# Tuning a minibinder against a DUF72 protein

The target is a DUF72 domain-containing protein from Pseudomonadota.

Target sequence: MLQRYATRLDAVEINSSFYRTHRASTYARWADSVPEDFRFSVKLPRSISHDARLQGTGPLLDSFLAQAGTLGARLGCLLLQLPPSAAFDARVAATFFAMLRRRWNGGVVCEPRHASWFLPQAQAVLSRHHIARCAAAPSPTAGPLY

Starting minibinder: MRLIYRYDGKLWIRITTDKKKRERITEVFDPDGNITRKFIFYISDDDKTADVIKYTYDKNGKLLEKREYENVPYFPSI

All structures and binding effects here are predicted by computer rather than measured.

Round 1. The mutations are G9->D/R67->M. Binder G9 sits in a loop with no steady target contact, while R67, on a strand, forms a salt bridge with target D37. True or false: this variant and the starting design bind about equally? Result: false; predicted binding is far worse, and the variant has no reliable placement on the target. The loop may need glycine's flexibility, and methionine cannot pair with an acid, but either change could be responsible.

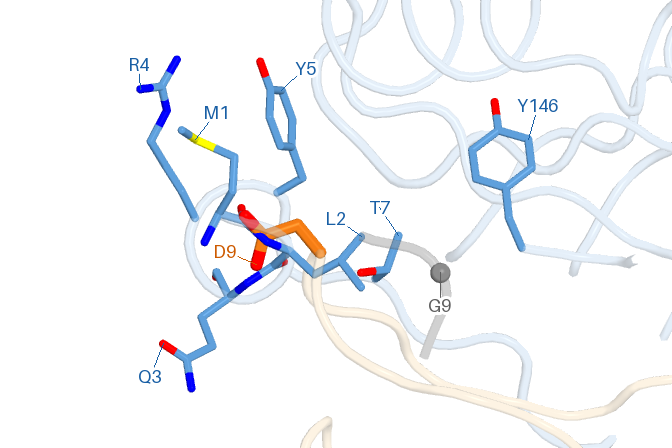
G9->D, overlaid on the earlier pose near target L2, Y5 and T7, with the old side chain gray, the new one orange and target residues blue. In every panel, a dashed line is a polar contact in that particular model; only those that persist from model to model count as bonds in the text.

Round 2. In Y5->K/Y7->F, binder Y5 has a backbone hydrogen bond to target R133, and loop residue Y7 rests against target L2 and H130. How does binding fare? Result: it is predicted to be impaired. K5 keeps the backbone bond but brings a positive charge close to R133. F7 touches target S127 and H130 and makes backbone hydrogen bonds to Q123 and S127. Charge repulsion is a plausible cost, though the mutations are not tested apart.

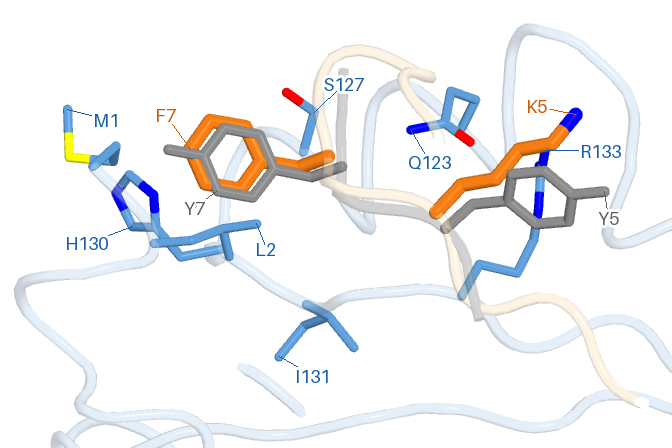
Y5->K/Y7->F, with target Q123, S127, H130 and R133.

Round 3. Next is I13->W/R37->H. Binder I13 touches target L9 from the second strand, while R37 on the fourth pairs with target D10 but lies near the like-charged R8. Will binding strengthen or weaken? Result: neither; predicted binding stays about the same. W13 reaches target L9, D10 and C77. H37 trades the salt bridge and the repulsion for contact with target T7, while binder W12 and F39 lose touch with T7 and D10, respectively. Gains and losses may cancel.

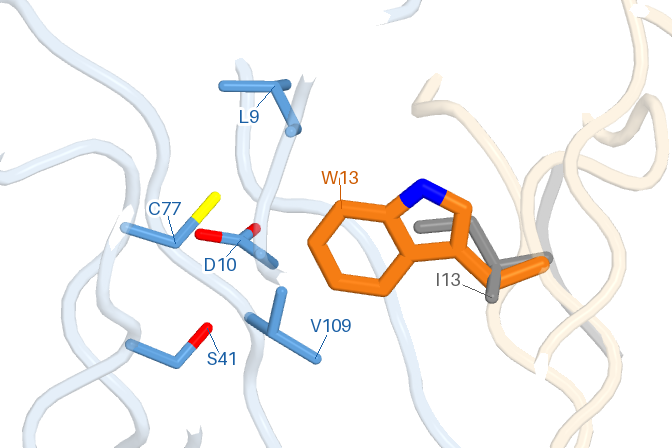
I13->W beside target L9, D10 and C77.

Round 4. R2->E/S77->P changes both ends of the binder. R2, on the first strand, forms salt bridges with target E13 and E111 and lies against C134; loop residue S77 only grazes target E13 and N15. Should we worry about wrecking binding? Result: yes, it is predicted to worsen greatly, with no dependable docked structure. Putting an acid beside target glutamates is the likely cause, although proline could also distort the tail.

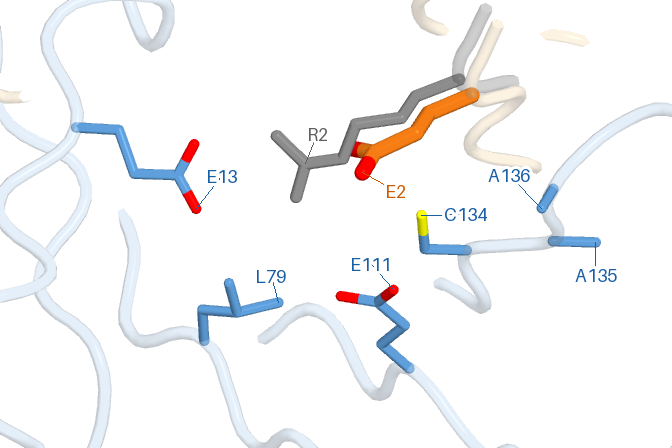
R2->E near target E13, E111 and C134.

Round 5. Y7->I replaces the binder tyrosine that meets target L2 and H130. Can we order it without fear of losing binding? Result: no, predicted binding drops. I7 touches target S127 and H130 but not L2, and contact with target T7 passes from binder W12 to R37. Being hydrophobic is apparently not enough here; a branched side chain may fit this loop poorly.

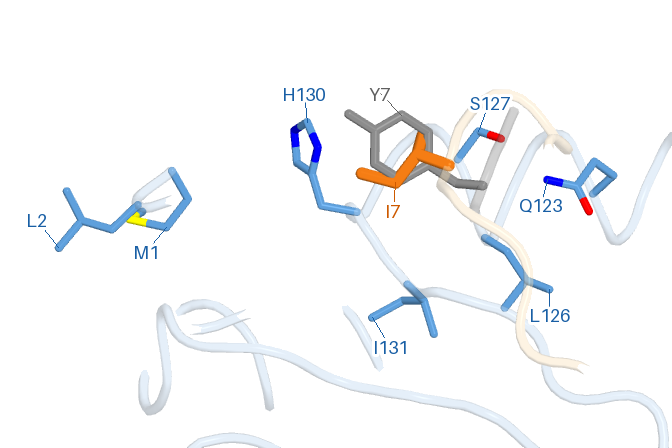
Y7->I among target L2, S127 and H130.

Round 6. I25->T alters a residue on the binder's third strand that has no steady target contact. Would it bind better or worse than the working design, still the starting sequence? Result: neither; the predictions are about the same. T25 also stays clear of the target, which probably explains why a more polar side chain is tolerated.

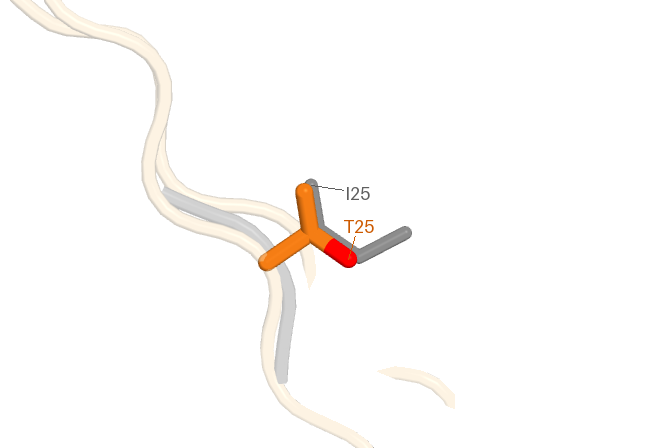
I25->T, with no target residue close enough to draw.

Round 7. V72->I enlarges a binder loop residue that leans on target P35 and F38. True or false: the variant and the working design bind about equally? Result: true, as modelled. I72 touches the same residues, so the extra carbon seems to add little on this hydrophobic patch.

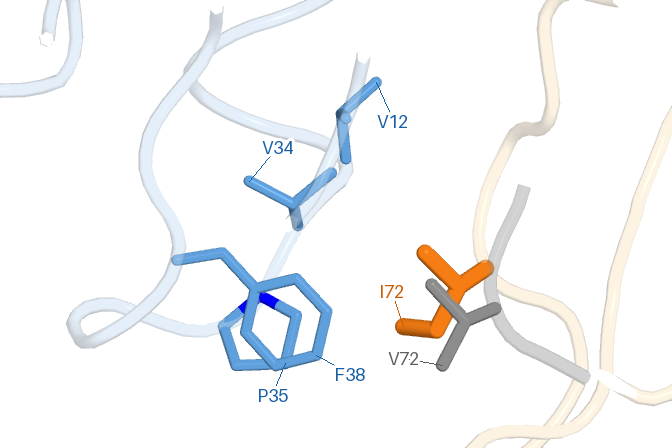
V72->I against target P35 and F38.

Round 8. V52->I makes the same swap on the binder's fifth strand, where valine touches target F38. How would you describe the effect on binding? Result: it is predicted to be essentially unchanged. I52 keeps the F38 contact, while binder V72 shifts from F38 to target V34. The packing appears to be rearranged with no net gain.

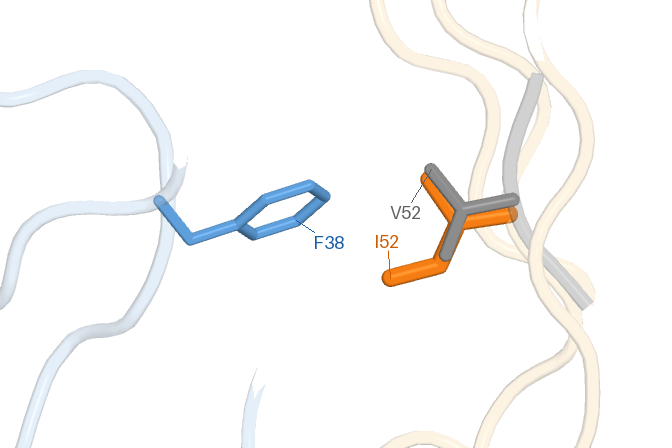
V52->I next to target F38.

Round 9. R37->K changes the binder arginine that pairs with target D10 and sits near target R8. Does it strengthen or weaken binding? Result: neither; computed binding holds about level. K37 keeps the salt bridge without the close approach to R8, and binder W12 loses target T7. Together with round 3, this suggests a forgiving position.

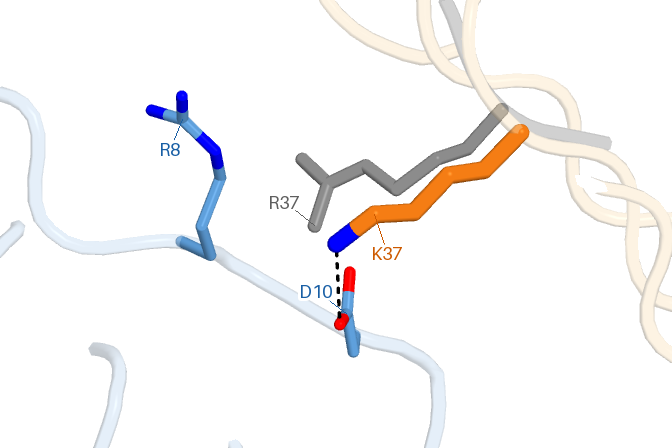
R37->K near target R8 and D10.

Round 10. In M1->I/V72->M, binder M1 lies against target A137 and shares a backbone hydrogen bond with it, while V72 touches target P35 and F38. Is there reason to worry about binding? Result: yes, it is predicted to worsen. I1 keeps the hydrogen bond but loses the packing, and M72 adds target V34. Binder R2 also loses its salt bridge to target E13, and P73 its contact with target S33. A looser first strand could explain the drop, but neither mutation is isolated.

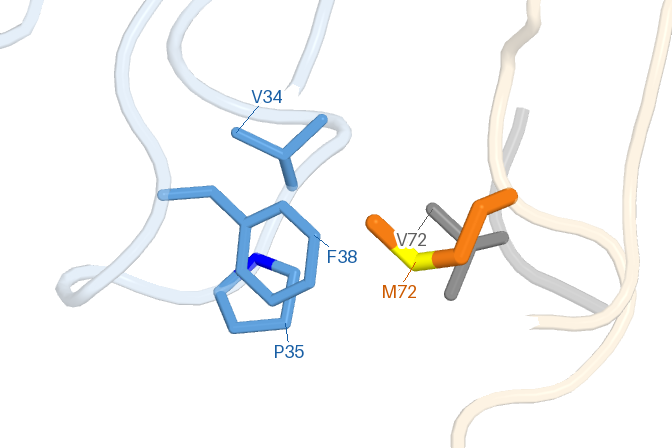
V72->M beside target V34, P35 and F38.

Round 11. G9->L puts a hydrophobic side chain on the binder's loop glycine, which has no lasting target contact. Is it safe to order? Result: no, predicted binding falls sharply, and the binder cannot be placed reliably. This mutation stands alone, so position 9 matters despite its lack of contacts. The turn may need a backbone shape that glycine allows, or have no room for a side chain. Either would also fit round 1.

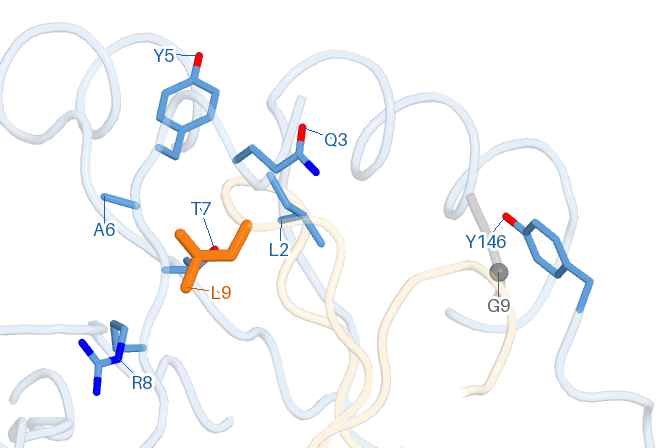
G9->L, overlaid on the earlier pose near target L2, Y5, T7 and R8.

Round 12. Y7->P returns to the binder loop residue that touches target L2 and H130. Would this variant bind better or worse than the working design? Result: better, by prediction, and it becomes the new working design. P7 nestles against target H130 and I131, with backbone hydrogen bonds to Q123 and S127. F7 made those bonds too, in a weaker double mutant, so they may not be the whole story. Proline's compact, rigid ring probably holds the loop in a shape that suits this surface.

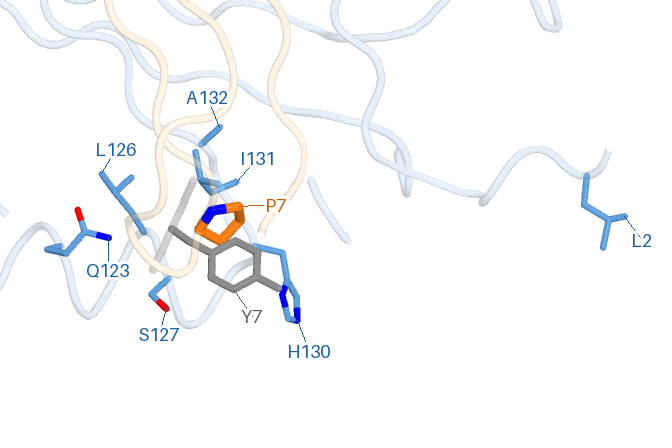
Y7->P with target Q123, S127, H130 and I131.

Round 13. F41->W enlarges an aromatic residue on the binder's fourth strand that touches target A11. True or false: the variant and the working design bind about equally? Result: true, according to the prediction. W41 keeps A11 and reaches target V12 and F38. There seems to be room for the larger ring, but the added contacts bring no clear benefit.

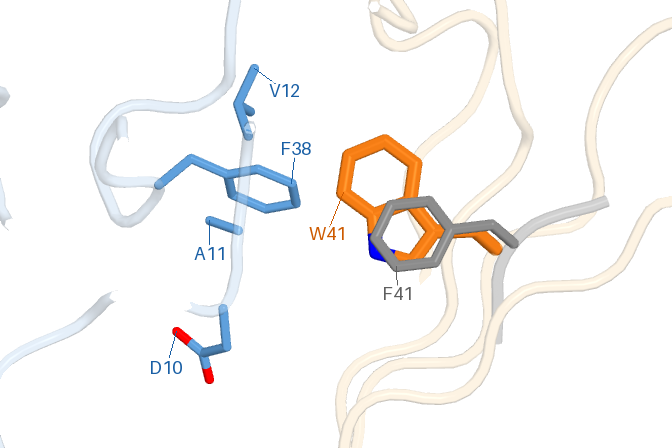
F41->W over target A11, V12 and F38.

Round 14. V72->I/P76->G changes the binder's tail, where V72 touches target P35 and F38 and the backbone of P76 hydrogen bonds to target N15. What happens to binding? Result: it is predicted to improve, and both mutations join the working design. I72 keeps only P35, and G76 just brushes target E13 and N15. Binder F75 gains target F40 and P7 gains A132, while P73 loses target V34 and I78 loses Y19. Glycine may free the tail so that F75 settles deeper. V72->I made little difference in round 7, which hints at P76->G, but that mutation is never tried alone.

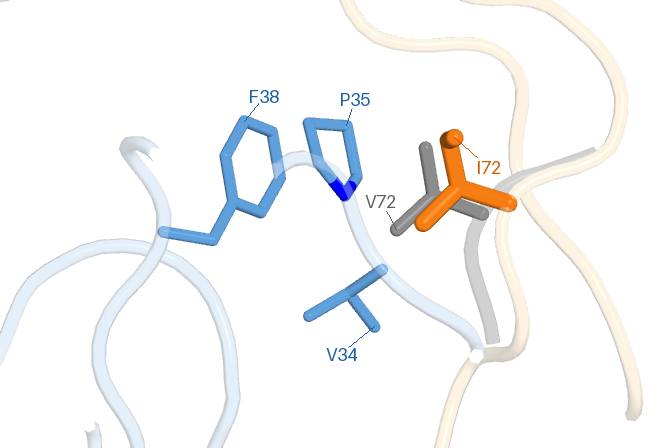
V72->I near target V34, P35 and F38.

Round 15. I25->T/F41->W combines a change at binder I25, which is away from the target, with one at F41, which touches target A11. Does the pair strengthen or weaken binding? Result: neither; predicted binding is about the same. T25 still makes no steady contact, W41 trades A11 for target V12 and F38, and binder P73 regains target V34. Swaps that mattered little separately seem to matter little together.

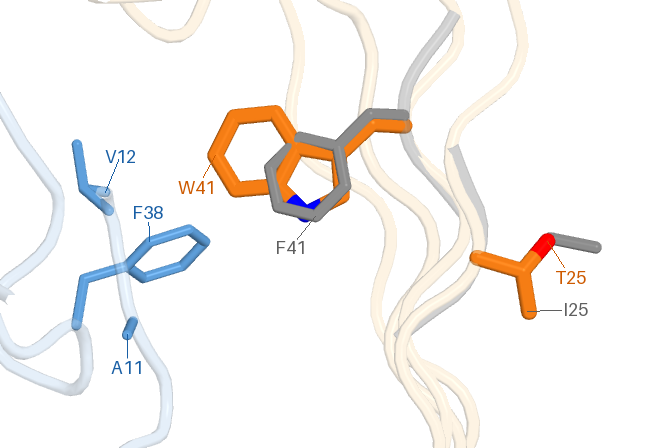
I25->T/F41->W, with target A11, V12 and F38.

Round 16. F41->W now goes alone into the working design, again replacing the binder ring that meets target A11. Should we worry about binding? Result: no, the prediction leaves it about where it was. W41 touches target A11, V12 and F38, as in round 13. Phenylalanine apparently already supplies what this spot needs.

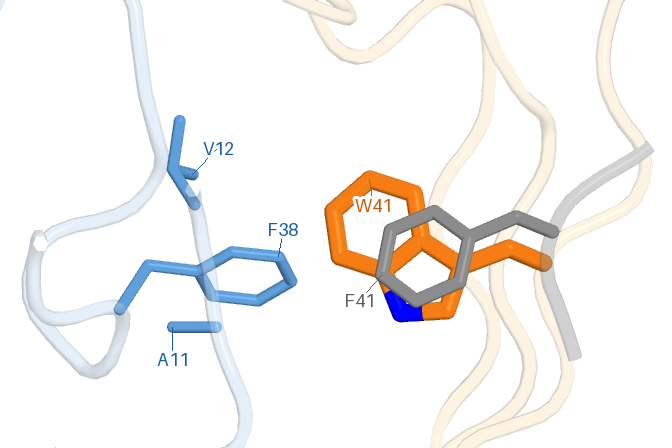
F41->W alongside target A11, V12 and F38.

Round 17. T16->I changes a residue on the binder's second strand with no steady target contact. Can we order it without losing binding? Result: yes, binding is expected to hold steady, and the working design stays as it is. I16 makes no steady contact either, so the added hydrophobicity probably has nothing on the target to engage.

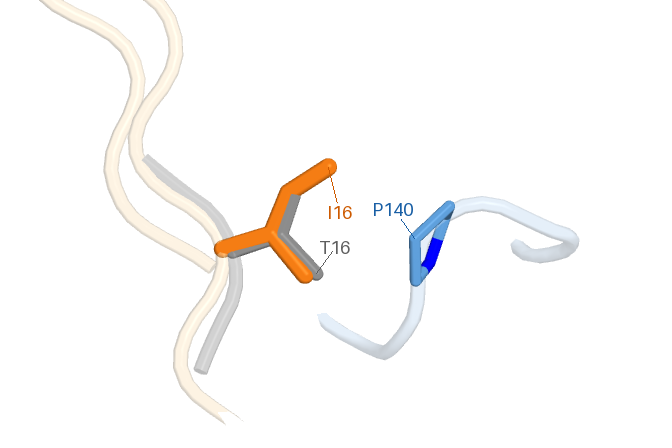
T16->I, with target P140 nearby.

The best design overall comes from round 14 and carries Y7->P/V72->I/P76->G. It is predicted to bind far better than the start, with a confidently modelled interface.

Final sequence: MRLIYRPDGKLWIRITTDKKKRERITEVFDPDGNITRKFIFYISDDDKTADVIKYTYDKNGKLLEKREYENIPYFGSI

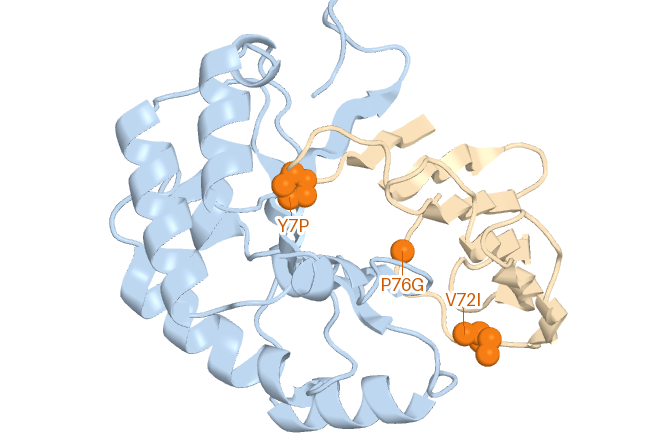
The final complex, with the target pale blue, the binder pale orange and the changed side chains as orange spheres.

So what does this target want? The predictions favor a first strand whose backbone, at binder M1, L3 and Y5, pairs with target A137, A135 and R133. Hydrophobic side chains cover the neighboring surface: binder I4, W12 and I13 around target L9, and F39 and F41 over A11. Positive side chains meet the target's acids, with binder R2 at E13 and E111, R24 at E13, R37 at D10, and K54 and R67 at D37.

The modelled gains come from loops. They favor proline at binder position 7, against target H130 to A132, and a tail with I72 and G76 that sets the aromatic F75 against target V12, I14, W30 and F40. Nearby, binder Y69 covers target P35 and F38.

The predictions argue for keeping G9 and avoiding isoleucine at position 7. Less certainly, since these came in pairs, they disfavor an acid at position 2, a positive charge at 5, and M1->I/V72->M. Extra bulk at 41 or 52, and the swaps tried at 16, 25 and 37, make little predicted difference.